Minibinder design against a Bacteroidota 3-hydroxyacyl-ACP dehydratase

Target sequence: MEYEFIVEINPDDTLFQGHFPGRPVLPGVCTIQIVKECICSVLGKDLHFMNISQCKFIGMVDPQIDNRLTITFSYKNDEEQKTMVNASVSNADRVVSKIKAALV

Starting binder: MNELEKEGKVISIETFKIKGKEYTLVFKETKEGNKFALLYENDEKEPILVGKVPFKEEVKEILILLIKLALEEDDEEQLYNLFEYLQ

All structures here are computed, and every binding outcome is inferred from them without any measurement.

1. Applied to the starting design, E61S is predicted to be binding-neutral. Neither Glu61 nor Ser61, in the binder's second helix, makes lasting contact with the target, so the lost charge probably matters little. The starting design remains the current lead.

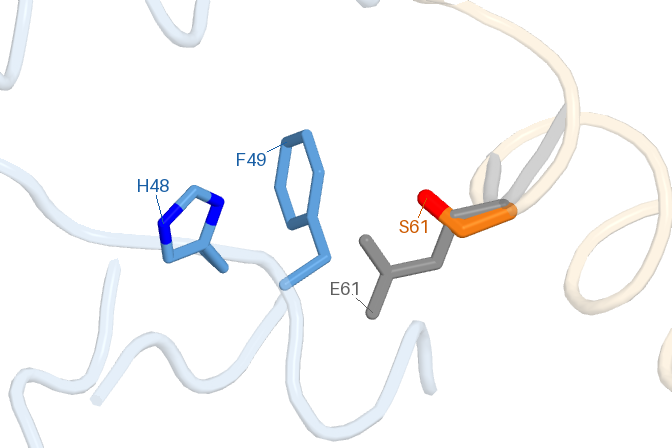
E61S near target His48 and Phe49, with the old side chain in gray, the new one in orange and target residues in blue. Only one of the repeated predictions is pictured each time, with dashes for its possible hydrogen bonds; a bond that most other predictions lack is treated as absent in the text.

2. The P54K+K56G+I62E variant, modelled with the target, is seemingly a weaker binder and is set aside. Binder Lys54 only grazes the target, and Gly56 gives up the old lysine's contacts with target Leu15 and Gln17. In the second helix, Glu62 forms a salt bridge with target Lys36 but loses isoleucine's packing against Ile32 and Gln33. A charge beside this largely nonpolar patch may be costly, though no edit is isolated.

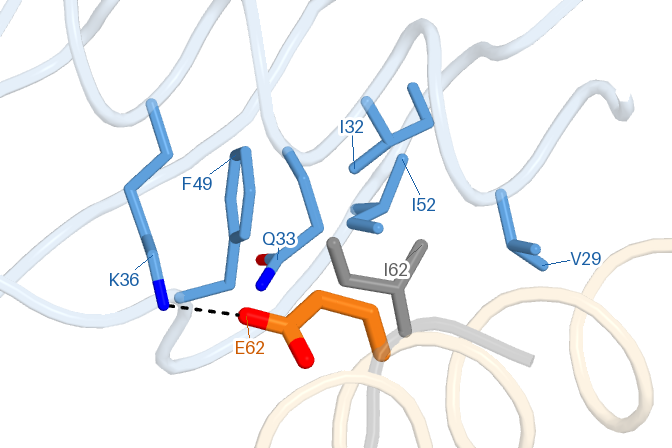
I62E among target Val29, Ile32, Gln33, Lys36, Phe49 and Ile52.

3. According to the prediction, E58D binds better than the current lead, and it is carried forward. Glu58, in the binder's second helix, only brushes target Leu15 and Gln33, whereas Asp58 pairs with target Lys36. The binder also resettles, bringing its Lys52 against target Phe20 and its Pro54 against Leu15 and Cys30, while some other packing is lost. The shorter side chain may help through this new seating as much as through its charge.

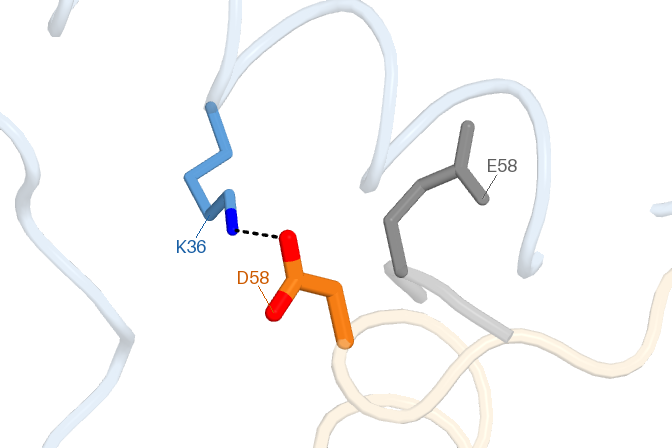
E58D and target Lys36, with the old binder laid onto the new pose.

4. With N2F, predicted binding is essentially unaffected, and the edit is not kept. Position 2, in the binder's first helix, has no persistent target contact as either residue. An aromatic ring presumably adds little without a surface to lie against.

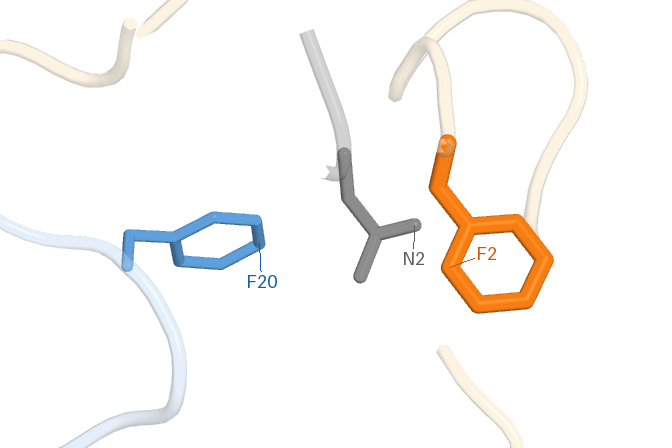
N2F near target Phe20.

5. Applied to the current lead, I62V strongly disfavors predicted binding and is dropped. Binder Ile62 rests against target Val29, Ile32, Gln33 and Phe49, while valine, one carbon smaller, holds only Ile32 and Phe49. The binder shifts, losing its Pro54 packing and the bridge from its Asp58 to target Lys36. In this setting, the missing bulk seems to unsettle neighboring contacts too.

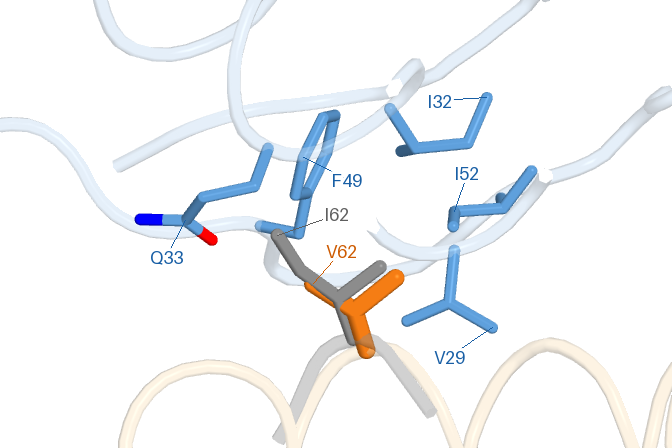
I62V among target Val29, Ile32, Gln33, Phe49 and Ile52.

6. The modelled I62T variant is seemingly a much weaker binder and is not adopted. Of isoleucine's target partners, the smaller, more polar threonine retains only Phe49. The bridge to target Lys36 goes again, as does the backbone hydrogen bond from binder Asn81 to target Gly28. The likely cost is that threonine, as seated here, leaves the patch poorly covered and its hydroxyl without a target partner.

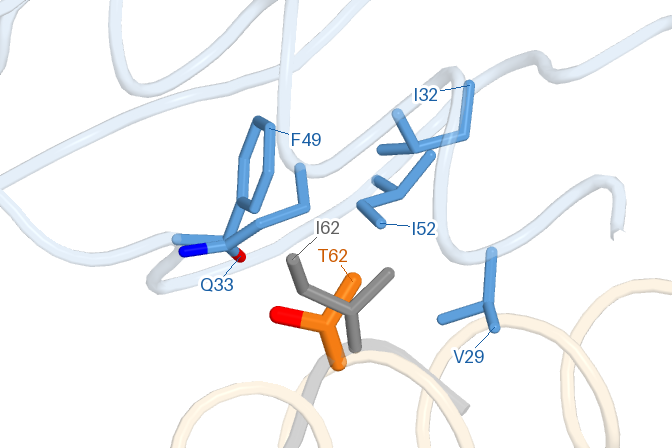
I62T among target Val29, Ile32, Gln33, Phe49 and Ile52.

7. L66F is predicted to bind worse than the current lead, so leucine stays. Binder Leu66, in the second helix, sits against target Ile32, Ile52 and Cys55. Phenylalanine keeps these and also reaches target Ile99. The contacts do not explain the decline, although a rigid ring may fit this hollow less comfortably.

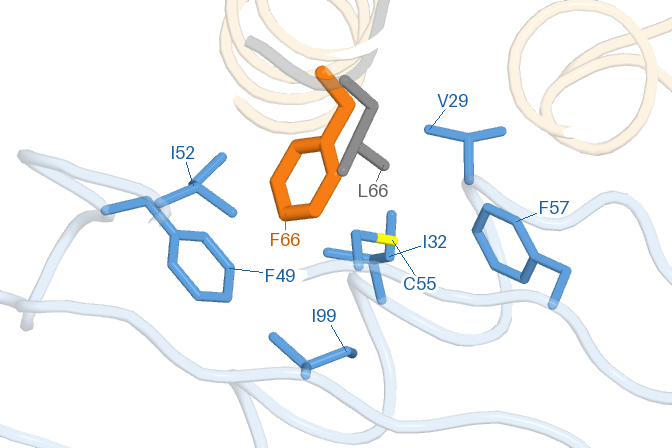
L66F among target Ile32, Ile52, Cys55, Phe57 and Ile99.

8. With I62V+Q78E+N81F, predicted binding suffers, and the set is discarded. Binder Val62 loses touch with target Gln33. In the binder's third helix, Glu78 keeps the glutamine's hold on target Phe57 but no longer leans on target Lys56, while Phe81 merely repeats asparagine's contacts with target Gly28 and Phe57. Valine is a plausible cause given round 5, but the other edits are not tested separately.

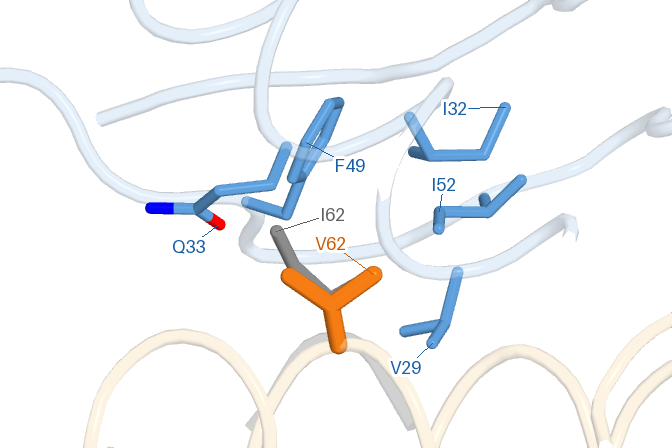
I62V, one edit of this round, with target Val29, Ile32, Gln33 and Phe49.

9. Applied to the current lead, E84D disfavors binding in the model and is left out. Glu84, in the binder's final loop, skims target Pro24, Val25 and Pro27, whereas Asp84 lies against target His19. The binder moves, and its contacts from Lys52 to target Phe20, Pro54 to Cys30 and Asp58 to Lys36 disappear. A charge held close to the backbone may sit poorly by this nonpolar stretch of target loop.

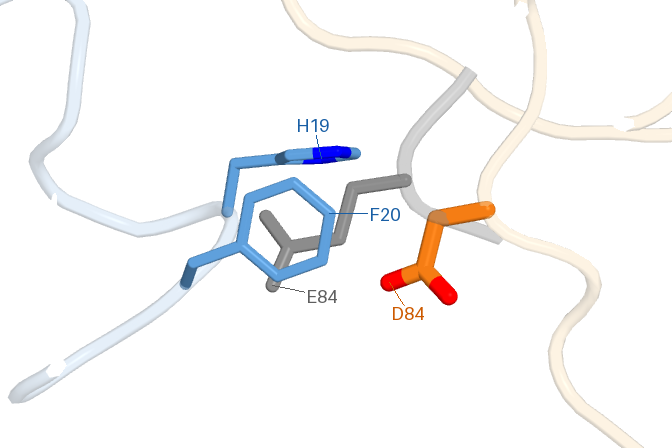
E84D with target His19 and Phe20, the old binder laid onto the new pose.

10. The E84G variant, modelled with the target, is seemingly a far stronger binder and becomes the current lead. Gly84 itself makes only glancing contact with target Val25, Leu26 and Pro27. The gains lie elsewhere: binder Lys52 hydrogen-bonds to the backbone of target Thr14 and rests on Leu15, and binder Asp58 hydrogen-bonds to target Gln33. Removing the side chain, or freeing the backbone, probably lets the binder settle better against the target loop.

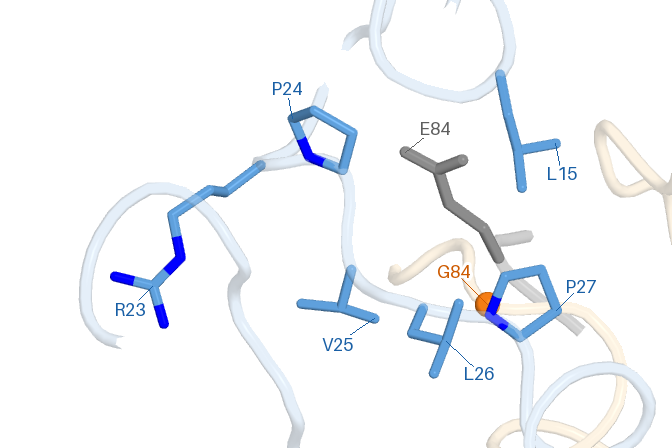
E84G beside target Leu15 and the loop from Arg23 to Pro27.

11. According to the prediction, L82A binds worse than the current lead, and it is not retained. Leu82, in the binder's third helix, covers target Val29 and Phe57 and makes a backbone hydrogen bond to Gly28. Alanine adds a backbone bond to Val29 but gives up the side-chain packing, and binder Lys52 loses target Thr14 and Leu15. With the rest of the binder unchanged, the new bond apparently cannot repay these losses.

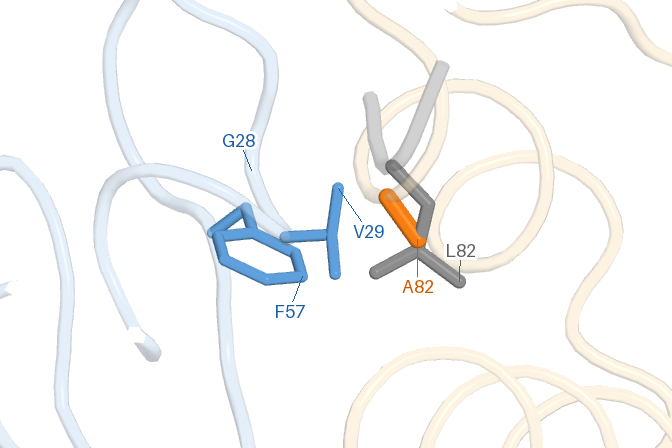
L82A with target Gly28, Val29 and Phe57.

12. With V59Q+L69E+L86N, predicted binding suffers badly, and the current lead stands. In the binder's second helix, Gln59 keeps valine's packing and adds a hydrogen bond to target Gln33, but Glu69 only grazes the target strand where leucine lay on Gln54 and Cys55. In the binder's final loop, Asn86 loses leucine's contact with target Met60, and the binder as a whole shifts. Trading nonpolar contacts for polar side chains is the likely cost, though it cannot be assigned to one edit.

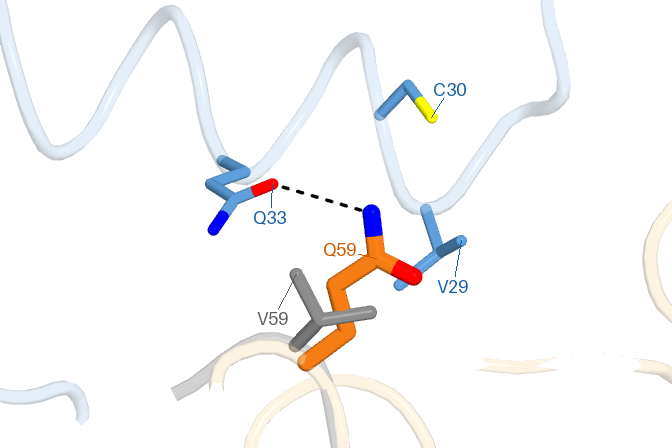
V59Q with target Val29, Cys30 and Gln33.

13. Applied to the current lead, L49V+I62T+L82A favors predicted binding, and all three edits are carried forward. Binder position 49, in the fourth strand, stays clear of the target. Thr62 now keeps all of isoleucine's target partners and hydrogen-bonds to Gln33, while Ala82 again trades packing for a backbone bond to target Val29. Binder Leu66 moves from target Ile32 to Val29, and binder Lys52 gains target Pro24 and the backbone of Leu15. I62T and L82A each fared worse alone, the former before Gly84 was present. The smaller residues may together permit a closer fit, but no single edit can take the credit.

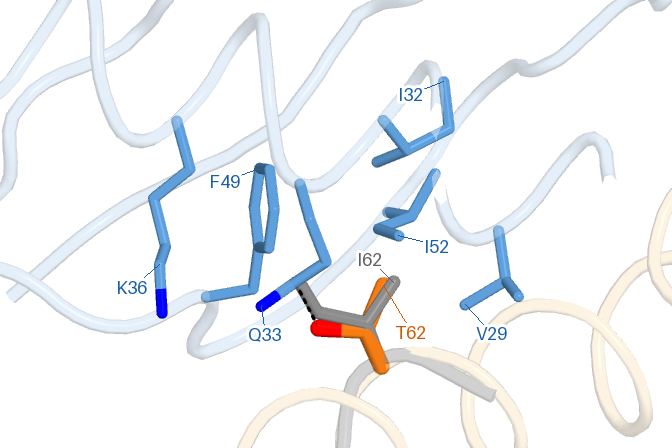
I62T among target Val29, Ile32, Gln33, Lys36, Phe49 and Ile52.

14. The modelled D58S variant is seemingly no different as a binder, so Asp58 stays. Serine keeps the hydrogen bond to target Gln33 and loses the salt bridge to target Lys36. That bridge appears dispensable in the current lead.

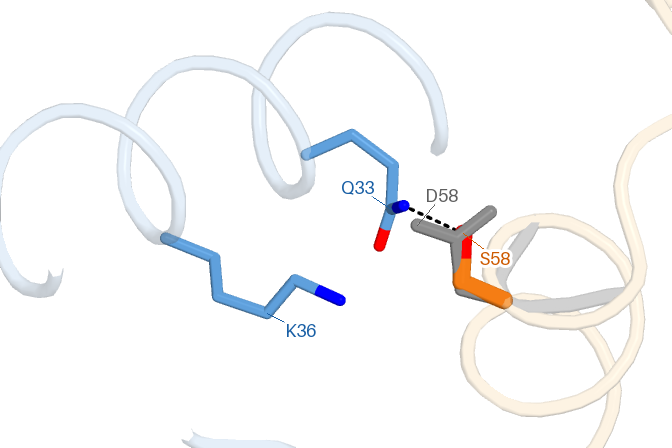
D58S with target Gln33 and Lys36.

15. N81M is predicted to bind much like the current lead and is not taken up. Binder Met81 keeps the backbone bond to target Gly28 and spreads from Phe57 onto Gly59 and Met60, but lacks asparagine's hydrogen bond to the Phe57 backbone. The added packing and the lost bond may roughly cancel.

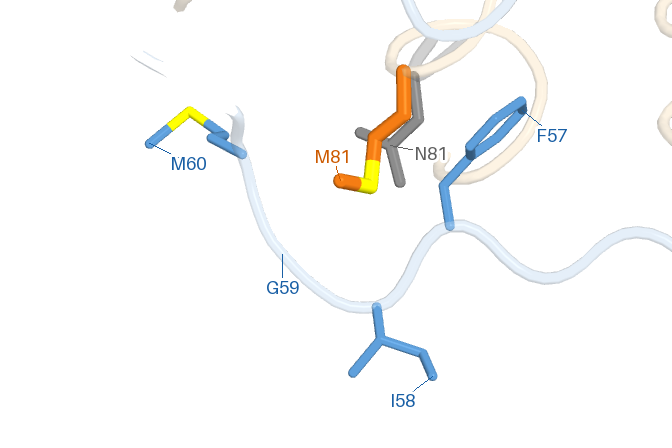
N81M with target Phe57, Ile58, Gly59 and Met60.

16. With E5Y, predicted binding hardly changes, and the current lead is kept. Neither residue reaches the target from this spot in the binder's first helix. Binder Leu4 and Val50 lose contact with target Phe20, which suggests that this peripheral packing contributes little.

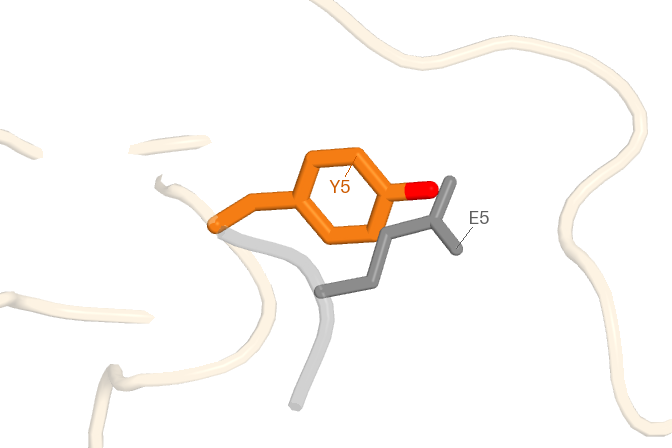
E5Y, with no target residue close enough to be drawn.

17. Applied to the current lead, D58T is binding-neutral in the model and is not kept. Like serine, binder Thr58 hydrogen-bonds to target Gln33 without bridging to Lys36. A short polar side chain seems sufficient here.

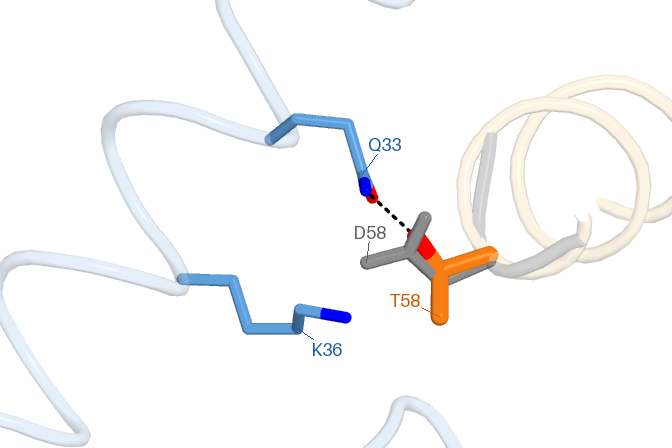
D58T with target Gln33 and Lys36.

18. The modelled P54S+G84K+Q87A variant is seemingly a far weaker binder and is set aside. In the binder loop before the second helix, Ser54 loses proline's snug contact with target Leu15 and Cys30. Binder Lys84 only brushes target Pro27, and Ala87 gives up glutamine's contact with target Pro21. Binder Lys52 and Val53 also come away from target Pro24 and Pro27. Losing the proline and restoring a side chain at 84 are both plausible causes, but their effects cannot be separated.

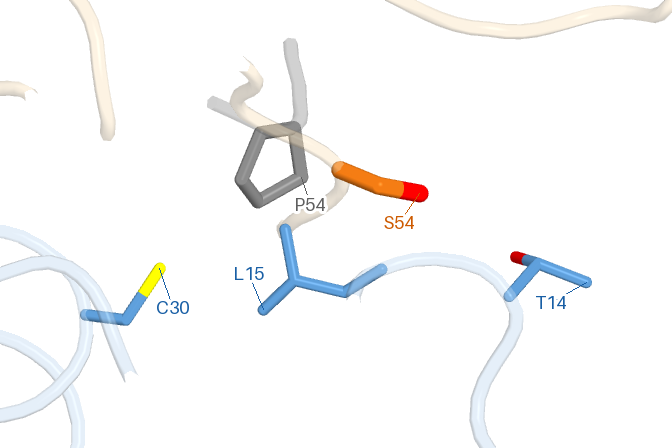
P54S with target Thr14, Leu15 and Cys30.

19. According to the prediction, L86Y binds about as well as the current lead, and it is not adopted. Binder Leu86 now only skims the target loop around Phe20 and Pro24, whereas tyrosine rests on target Val25 and Met60. The extra contact brings no evident gain, perhaps because it lies at the interface's edge.

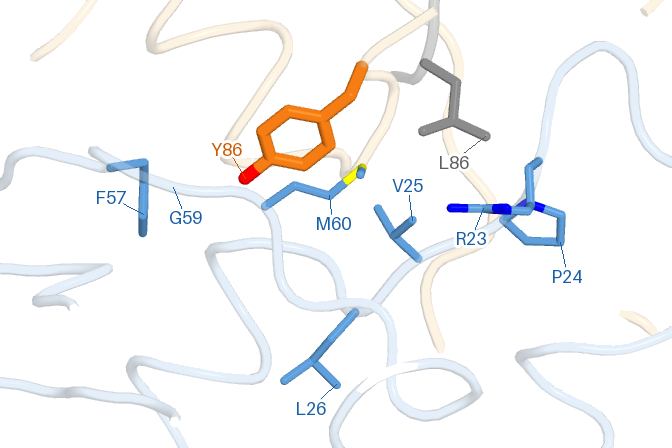
L86Y with target Pro24, Val25, Phe57 and Met60.

The best design overall comes from round 13 and carries L49V+E58D+I62T+L82A+E84G. Its interface is modelled with confidence, and it is predicted to bind far better than the starting design.

Final binder: MNELEKEGKVISIETFKIKGKEYTLVFKETKEGNKFALLYENDEKEPIVVGKVPFKEDVKETLILLIKLALEEDDEEQLYNAFGYLQ

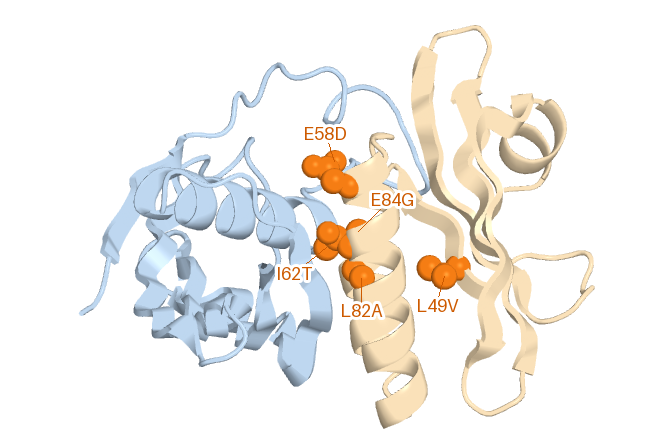
The final complex, with the target in pale blue, the binder in pale orange and side chains that differ from the start as orange spheres.

The predictions favor a binder helix laid across the largely nonpolar surface of target Val29, Ile32, Phe49, Ile52, Cys55 and Phe57. Binder Val59, Thr62, Leu65, Leu66 and Leu69 cover this area, and leucine is preferred to phenylalanine at 66. Position 62 needs a side chain that stays in touch with target Val29, Ile32, Gln33 and Phe49. Isoleucine does so, while threonine does only in the later design with Val49, Ala82 and Gly84. Binder position 58 suits a short polar residue that can hydrogen-bond to target Gln33, with the charge optional.

Around this core, the favored design has binder Lys52 bonding to the backbone of target Thr14, Leu15 and Gln17, and binder Pro54 against target Leu15 and Cys30. Binder Glu73 and Asp75 pair with target Lys56, Gln78 and Asn81 hold target Phe57, and the backbone at binder 81 and 82 meets target Gly28 and Val29. Glycine at binder 84 gives the largest predicted gain of any round.

The models argue against charged side chains at binder 84, against shrinking 62 or 82 in isolation, and against sets of edits that swap nonpolar contacts for polar ones. Aromatic residues at outlying binder positions 2, 5 and 86 offer no predicted benefit.